# Designing a minibinder against an enoyl-CoA hydratase/isomerase family protein

An exposed strand poses a double chemical problem: its backbone needs hydrogen-bond partners, while the greasy and charged side chains around it need compatible neighbors. Our site, flanked by helices and loops, belongs to an enoyl-CoA hydratase/isomerase family protein from Actinomycetes, possibly shown as just one domain.

Target sequence: MFHDLSTSRLVTIAQVEGRVRGAGNEFVRGCDLCFAARETAVFAQFEAAFGQLAGGGGVQHLARLLGRNRALEVVLSADDYDADLAERYGWINRALPAAELGGFVTRLAQRIGALPQAGHVAVKDRINGIALAPREEFRRDSDDFGASVRRPRGSSQR

Starting binder, 63 residues: MNLKPVFKIDKDGKAILTLFFIDKDKVEAKVRLVSGNKKDILEVLDSLEDDFEEFKELKKVFE

Here is the predicted structure of the unmutated complex.
């Protein structure tokens, strides 16, 4: 369950280059930090266009990151958002020029990795206690998604 | 259409592993897993292997 990624003892840093869809998007959303290529990254939460709720906790994250109005806009429109607007909305940490993104994320990861793990585990636990939805809310979203994929027509992807 | 991305792990220098989220030969994202402990990485891979079949094979690299 994607909640386990967000509560893990890792520090996870997403570097978004383009369009991450489906379970990959839920994984990126569950990461601790997110940086994106200004020129090419695209963000969307479009499960509602298929009559579904995101089952990996994406809505739980969006509501807390964006606030009610912007989270509803993103989910209900099912539209694409560029990296600059995602940054402005608080969806990601920063949009950076694509040419600089890899070096920036690499240096940040190396700096964090040189610090004691106990420190970032403790800080992550405290911030999650404030800002991460309870595991039960992720489970409810996962269960609701499972129920929604039994809809007729177009659901037989297997 | 729910296409599953292809994942690759590459060491990003020191004690950092990188997952590559690839769709149709294009790298869409890279995720840095910052840990000094293989067990912490294995726990995440195990918890999400139902969402990512590739994690079953990746776990074998860390065992």
């Amino acid at each position: 369950m994607f909640h386990d990624l967000s509560t893990s003892r890792l520090v996870t840093i997403a570097q978004v280059e383009g369009r991450v869809r489906g379970a990959g998007n839920e994984f990126v959303r569950g990461c601790d930090l997110c940086f994106a290529a200004r020129e090419t990254a695209v963000f969307a939460q479009f499960e509602a266009a298929f009559g579904q709720l995101a089952g990996g906790g994406g809505v739980q994250h969006l509501a807390r990151l964006l606030g009610r109005n912007r989270a509803l806009e993103v989910v209900l429109s099912a539209d694409d958002y560029d990296a600059d607007l995602a940054e402005r909305y608080g969806w990601i940490n920063r949009a950076l020029p694509a040419a600089e993104l890899g070096g920036f994320v690499t240096r940040l990861a190396q700096r964090i990795g040189a610090l004691p793990q106990a420190g970032h585990v403790a800080v992550k636990d405290r911030i999650n206690g404030i800002a991460l939805a309870p595991r039960e809310e992720f489970r409810r979203d996962s269960d609701d998604f499972g129920a929604s994929v039994r809809r007729p027509r177009g659901s037989s992807q297997r | 259409m729910n296409l599953k991305p292809v994942f690759k792990i590459d060491k990003d220098g020191k004690a950092i592993l990188t997952l590559f989220f690839i769709d149709k030969d294009k790298v869409e994202a890279k995720v840095r897993l910052v840990s000094g402990n293989k067990k912490d990485i294995l726990e995440v891979l195990d918890s999400l292997e139902d969402d990512f079949e590739e994690f079953k094979e990746l776990k074998k690299v860390f065992e």

Every structure and binding outcome here comes from computation, and nothing has been measured.

The binder's third strand pairs with the target backbone at Val11, Ile13 and Gln15, while its second strand and helices approach target Phe27. Each step modifies the running best, initially the starting binder. Residues are the binder's unless marked as the target's.

## Step 1: p.Phe21Leu and p.Ile41Phe

Phe21, in the second strand, rests against target Gly24 and Phe27; Ile41, in the first helix, grazes target Leu10. Carrying both substitutions, the binder is predicted to be much weaker than the running best.

Phe41 meets target Leu10, but Leu21 loses target Gly24. A flat ring may cover that glycine better, although either substitution could be responsible.

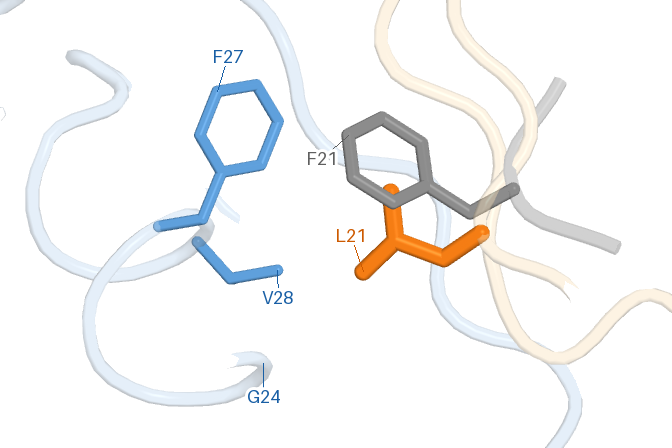
The p.Phe21Leu site with target Gly24, Phe27 and Val28; close-ups show old side chains gray, new ones orange and target residues blue. Throughout, dashed lines are the polar contacts of just the one model drawn; the discussion ignores those that don't recur across predictions.

## Step 2: p.Ile16Ser, p.Ala29Val, p.Leu33Val and p.Phe55Ile

Ile16 touches target Ala109, Ala29 skims the target around Val16, Leu33 contacts target Leu10 and Thr12, and Phe55 meets target Phe27. Grafting this set onto the running best leaves its predicted grip essentially unchanged.

Ser16 and Ile55 make no lasting contact, Val29 stays marginal, and Val33 keeps only target Leu10. The lost contacts seem dispensable, unless gains elsewhere offset them.

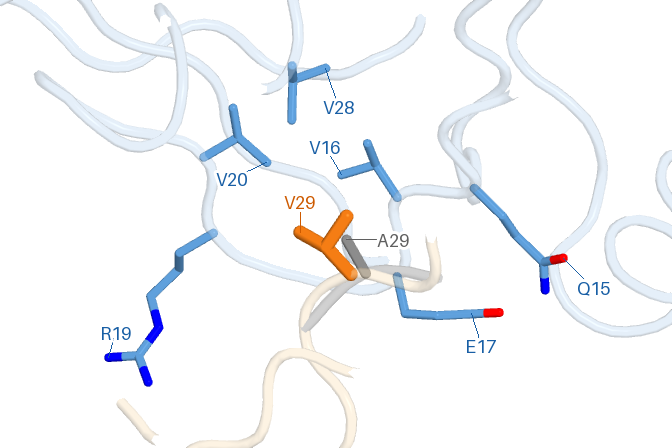
The p.Ala29Val site with target Gln15, Val16, Glu17, Arg19, Val20 and Val28.

## Step 3: p.Phe21Tyr

This substitution adds a hydroxyl to the ring lying against target Gly24 and Phe27. Set against the running best, it is predicted to underperform.

Tyr21 keeps both partners, so its contacts do not explain the drop. Perhaps the hydroxyl sheds water without finding a replacement hydrogen bond.

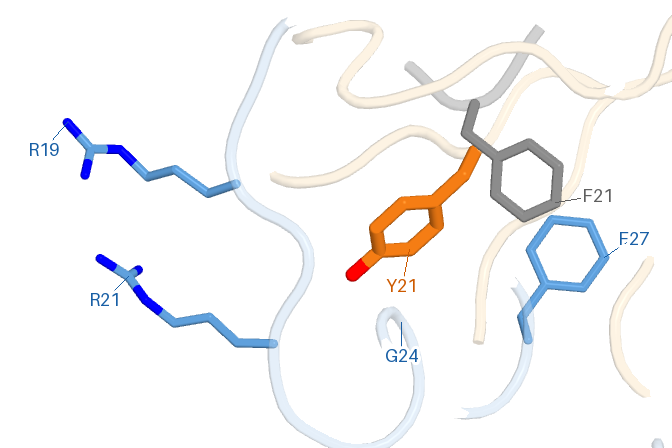
The p.Phe21Tyr site with target Arg19, Arg21, Gly24 and Phe27.

## Step 4: p.Glu28Val

Glu28, in the third strand, pairs its backbone with target Glu17 and Gly18, and both touches target Arg19 and hydrogen-bonds to its backbone. The variant is predicted to bind more avidly than the running best, and replaces it.

Val28 gives up that last bond, keeps the pairing and nestles against target Gly18, Arg19 and Val20. Lys30 gains a salt bridge to target Glu17. Valine's beta-branching probably steadies the strand, and removing a negative charge near that glutamate may help.

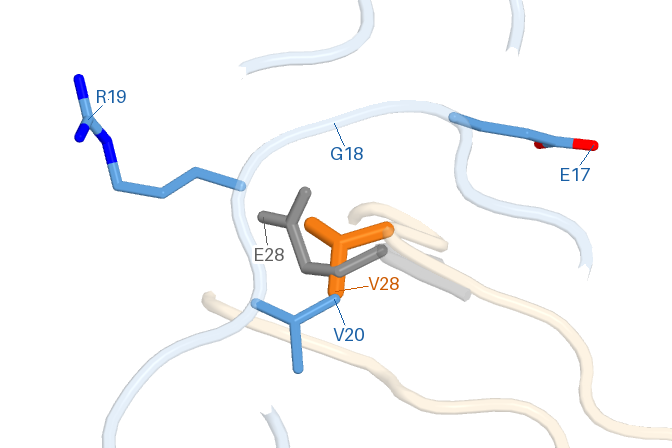
The p.Glu28Val site with target Glu17, Gly18, Arg19 and Val20.

## Step 5: p.Val44Trp and p.Phe55Leu

Both sites are helical: Val44 touches target Leu10, and Phe55 target Phe27. With this pair, the binder is computed to be far weaker than the running best.

Trp44 reaches target Leu5, Leu10 and Phe27, while Leu55 disengages. Since step 2 tolerates losing Phe55, crowding by tryptophan is the likelier, though unproven, cause.

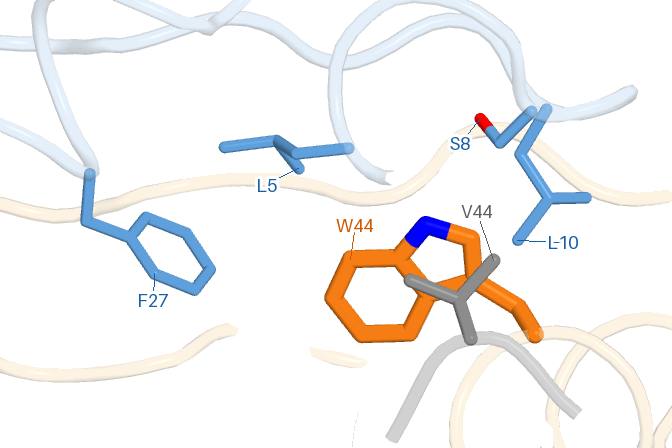
The p.Val44Trp site with target Leu5, Ser8, Leu10 and Phe27.

## Step 6: p.Ser35Arg and p.Phe52Leu

Ser35 brushes target Leu10 and Gln117; Phe52, in a loop, lies against target Phe2, Ala23, Gly24 and Phe27. Adding these substitutions to the running best sharply loosens its modelled grip.

Arg35 finds no firm partner, and Leu52 loses target Gly24. This echoes the loss of a ring in step 1, but the arginine may share the blame.

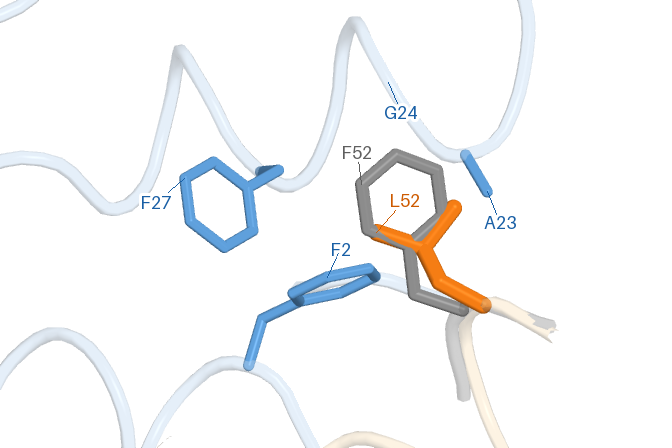
The p.Phe52Leu site with target Phe2, Ala23, Gly24 and Phe27.

## Step 7: p.Leu19Tyr, p.Leu33Gln, p.Phe52Asp and p.Phe55Tyr

Leu19, Phe52 and Phe55 all meet target Phe27, while Leu33 covers target Leu10 and Thr12. This set is predicted to fall far short of the running best.

No reliable bound arrangement emerges, so new contacts cannot be assigned. Putting polar groups at all these greasy positions plausibly disrupts the interface, the fold or both.

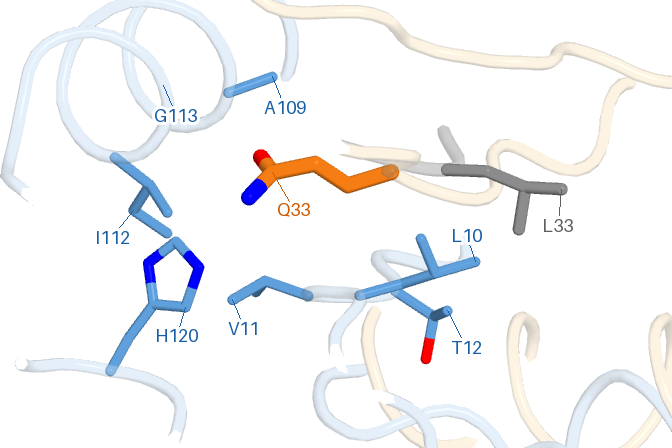
The p.Leu33Gln site, with the variant overlaid on the earlier design's pose, near target Leu10, Thr12 and Ala109.

## Step 8: p.Lys14Arg, p.Val28Thr, p.Asn37Gln and p.Val44Ile

Lys14 hydrogen-bonds to the target backbone at Gly113 and Ala114, Val28 contacts target Gly18 through Val20, Asn37 grazes target Gln117, and Val44 touches target Leu10. The variant is expected to bind about as well as the running best.

Arg14 retains target Gly113, Gln37 stays peripheral, and Ile44 shifts to target Leu5 and Ser8. Thr28 loses target Val20 but keeps the backbone pairing, suggesting that beta-branched shape matters more than that contact.

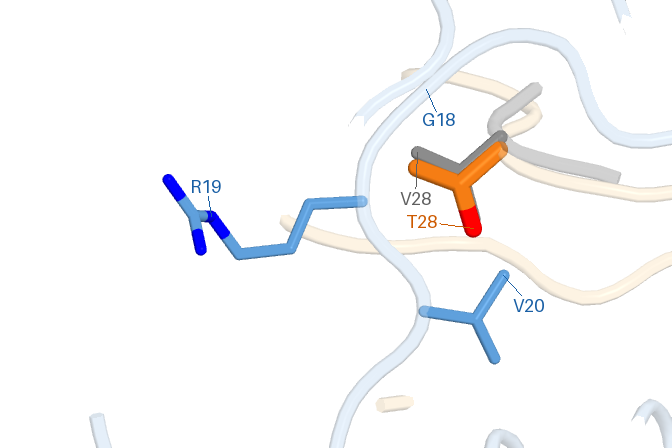
The p.Val28Thr site with target Gly18, Arg19 and Val20.

## Step 9: p.Val28Lys

Val28 sits against the target loop at Gly18, Arg19 and Val20. Carrying lysine here, the binder is predicted to be weaker than the running best.

Lys28 preserves the pairing but otherwise touches only target Arg19, and Lys30 loses its salt bridge. Like glutamate, lysine is long and lacks beta-branching; its charge may also repel the arginine.

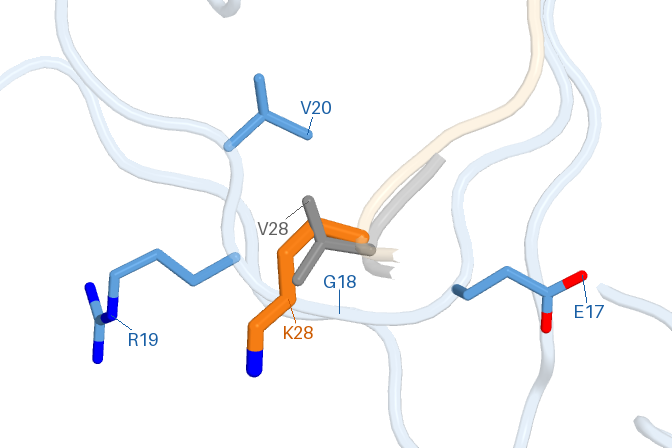
The p.Val28Lys site with target Glu17, Gly18, Arg19 and Val20.

## Step 10: p.Phe21Glu and p.Phe55Ile

Phe21 now contacts target Val20, Gly24 and Phe27, and Phe55 also meets that ring. Grafting in the pair loosens the predicted grip.

Glu21 trades its packing for a salt bridge to target Arg19, and Ile55 disengages. Ile55 is tolerated in step 2, so the ion pair is probably poor compensation for the Phe21 ring.

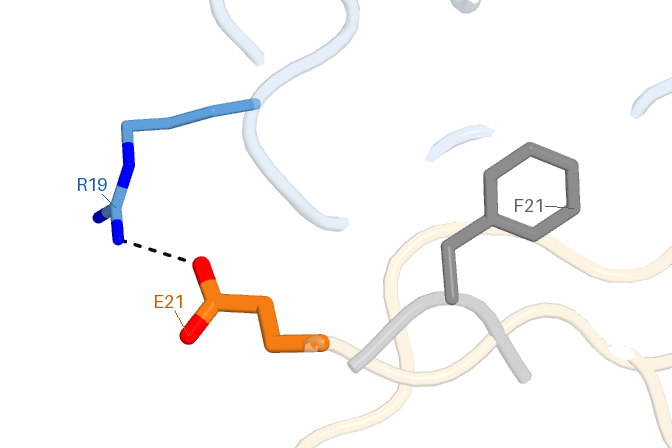
The p.Phe21Glu site with target Arg19, the old binder overlaid on the new pose.

## Step 11: p.Lys30Arg

Lys30 pairs with and leans on target Gln15, and forms a salt bridge with target Glu17. The substitution is predicted to match the running best, which stays in place.

Arg30 keeps these interactions and adds packing against target Glu17. Either long cation apparently serves.

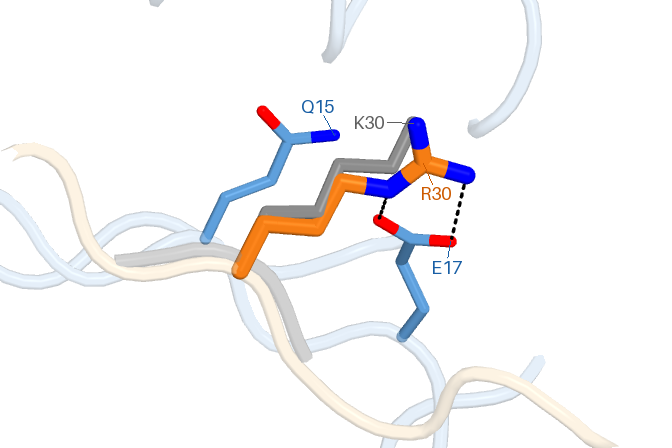
The p.Lys30Arg site with target Gln15 and Glu17.

## Step 12: p.Val34Ile and p.Gly36Asp

Val34 pairs with target Val11 and touches both it and target Ala109; Gly36, in the following loop, skims target Gln117. The variant is predicted to bind more avidly and becomes the running best.

Ile34 keeps the pairing and target Ala109. Asp36 settles against target Gln117, to which Ser35 now hydrogen-bonds. A better-seated loop could explain the gain, but neither substitution is tested alone.

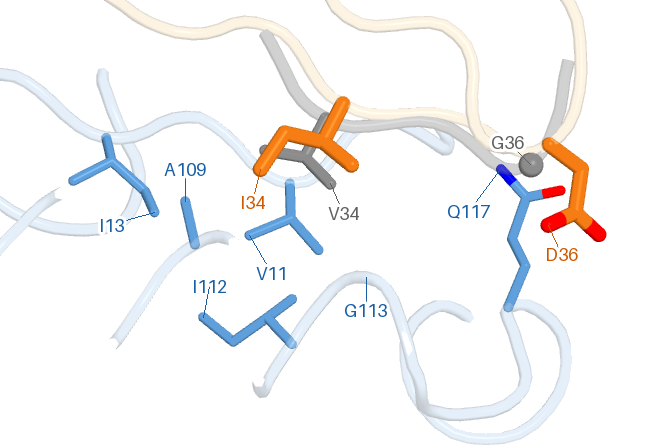
The p.Val34Ile and p.Gly36Asp sites with target Val11, Ile13, Ala109, Ile112, Gly113 and Gln117.

## Step 13: p.Asp10Asn, p.Lys14Met, p.Lys30Arg and p.Leu48Tyr

Asp10 has no stable partner, Lys14 touches target Gly113 and bonds to the target Leu115 backbone, and Lys30 engages target Gln15. Leu48, in the first helix, contacts target Met1, Phe2 and Phe27. So substituted, the binder is computed to be stronger than the running best, and all four carry forward.

Asn10 grazes target Gly113, Met14 lies against target Gly113 and Gln117, and Arg30 restores the salt bridge to target Glu17. Tyr48 contacts target Asp4, Leu5 and Phe27 and hydrogen-bonds to the target Leu5 backbone. A ring with a satisfied hydroxyl is an attractive explanation, though credit belongs to the set.

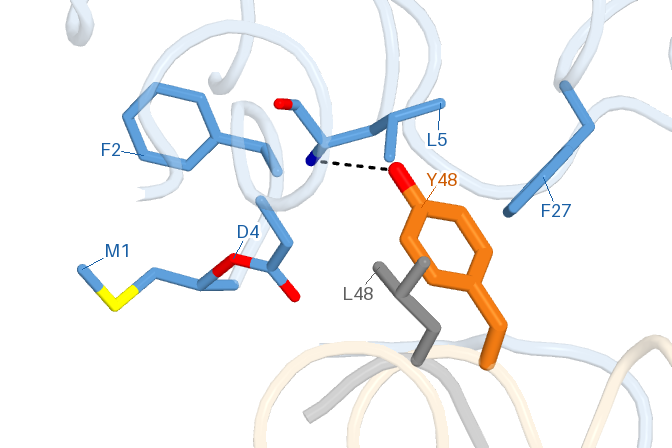
The p.Leu48Tyr site with target Met1, Phe2, Asp4, Leu5 and Phe27.

## Step 14: p.Asp12Gln and p.Arg32Lys

Asp12 touches target Ala114. Arg32 pairs with target Ile13, hydrogen-bonds to target Gln15 and Thr106, and contacts target Val105. Introducing both substitutions leaves the modelled grip about the same.

Gln12 keeps its contact. Lys32 loses the side-chain hydrogen bonds but retains the pairing and lies along target Val105 and Ala109, so the backbone and aliphatic stem may matter most.

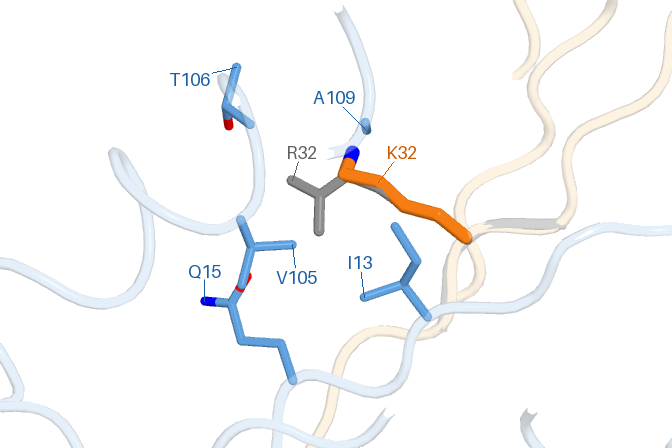
The p.Arg32Lys site with target Ile13, Gln15, Val105, Thr106 and Ala109.

## Step 15: p.Val27Tyr and p.Ser35Asn

At opposite ends of the third strand, Val27 grazes target Glu17 and Ser35 brushes target Arg9, Leu10 and Gln117. The pair is predicted to underperform the running best by a wide margin.

Tyr27 remains marginal, while Asn35 touches target Leu10 and hydrogen-bonds to target Gln117. Asp12, Met14 and Asp40 each lose packing, but the contacts do not clearly explain so large a drop.

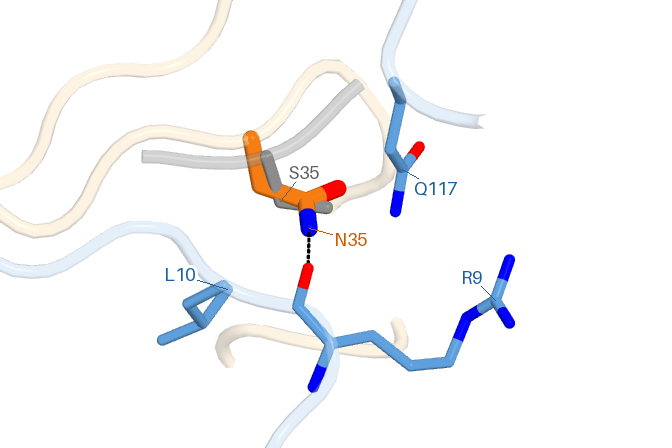
The p.Ser35Asn site with target Arg9, Leu10 and Gln117.

## Step 16: p.Phe21Tyr, p.Ala29Phe, p.Ile34Met and p.Asp51Ser

Phe21 covers target Gly24 and Phe27, and Ile34 meets target Val11 and Ala109. Ala29 skims the target around Val16, and Asp51 grazes target Ala23. The variant is predicted to bind less avidly than the running best.

Met34 preserves its contacts and Ser51 has none that last. Phe29 reaches target Val16, Val20, Gly24 and Val28, perhaps displacing Tyr21, which disengages. Step 3 suggests that the tyrosine alone could suffice for a loss.

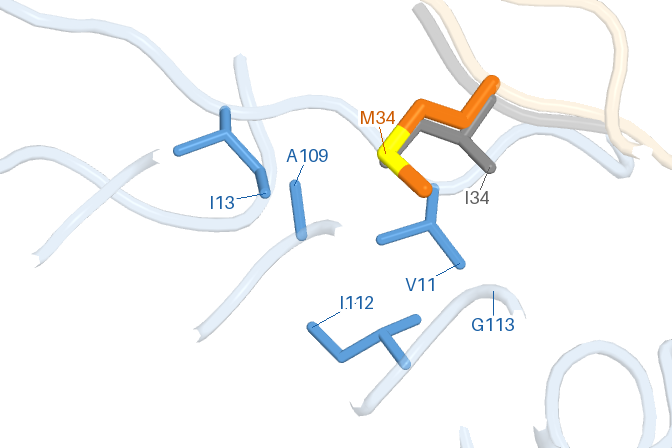
The p.Ile34Met site with target Val11, Ile13, Ala109, Ile112 and Gly113.

## Step 17: p.Asp51His

Asp51, in the first helix, makes only glancing contact with target Ala23. Carrying histidine, the binder is expected to be no different from the running best.

His51 touches target Phe2, but this peripheral contact seems to add little.

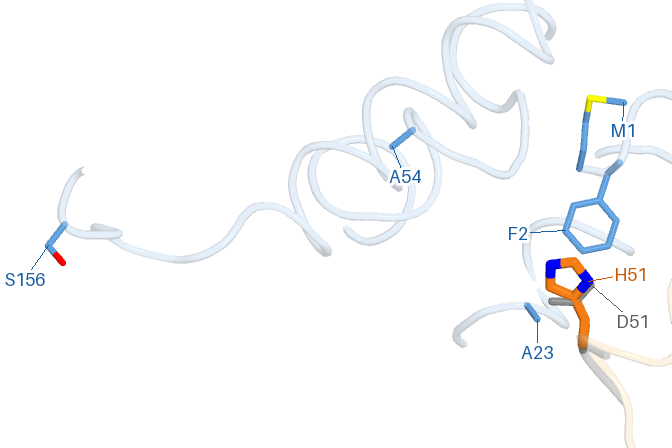
The p.Asp51His site with target Met1, Phe2, Ala23, Ala54 and Ser156.

## The overall best design

The best design comes from step 13 and is predicted to bind far better than the start, with a confidently modelled interface. It carries p.Asp10Asn, p.Lys14Met, p.Glu28Val, p.Lys30Arg, p.Val34Ile, p.Gly36Asp and p.Leu48Tyr.

Final sequence: MNLKPVFKINKDGMAILTLFFIDKDKVVARVRLISDNKKDILEVLDSYEDDFEEFKELKKVFE

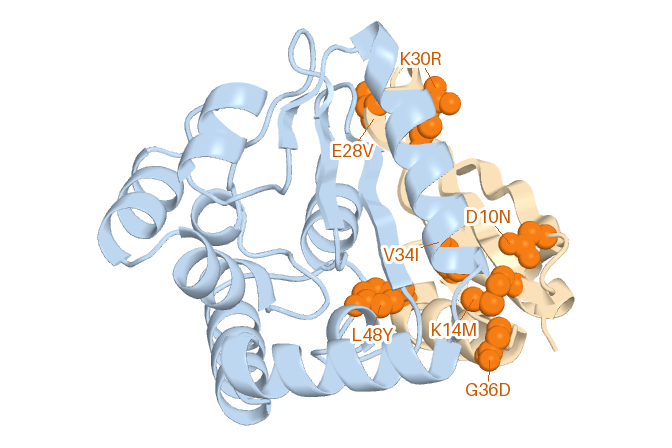
The whole final complex, target pale blue and binder pale orange, with side chains that differ from the start as orange spheres.

## What this target wants from a binder

The predictions favor a strand whose backbone pairs with the target through binder positions 28, 30, 32 and 34. Position 28 suits a small beta-branched residue, 30 a long cation beside target Glu17, 32 arginine or lysine, and 34 an aliphatic side chain.

They also favor a hydrophobic cluster around target Phe27, built from Leu19, Phe21, Val31, Leu33, Val44, Tyr48 and Phe52, with phenylalanine rings over target Gly24. Tyr48, Met14 and Asp36 are supported only as parts of improving sets, while position 51 appears permissive.

The modelled outcomes argue against a hydroxyl on the ring at 21 and long charged residues at 28. Less certainly, since these substitutions come in combinations, they discourage other replacements of Phe21 or Phe52, tryptophan at 44, tyrosine at 27, larger residues at 35, and polar groups without partners in the hydrophobic cluster.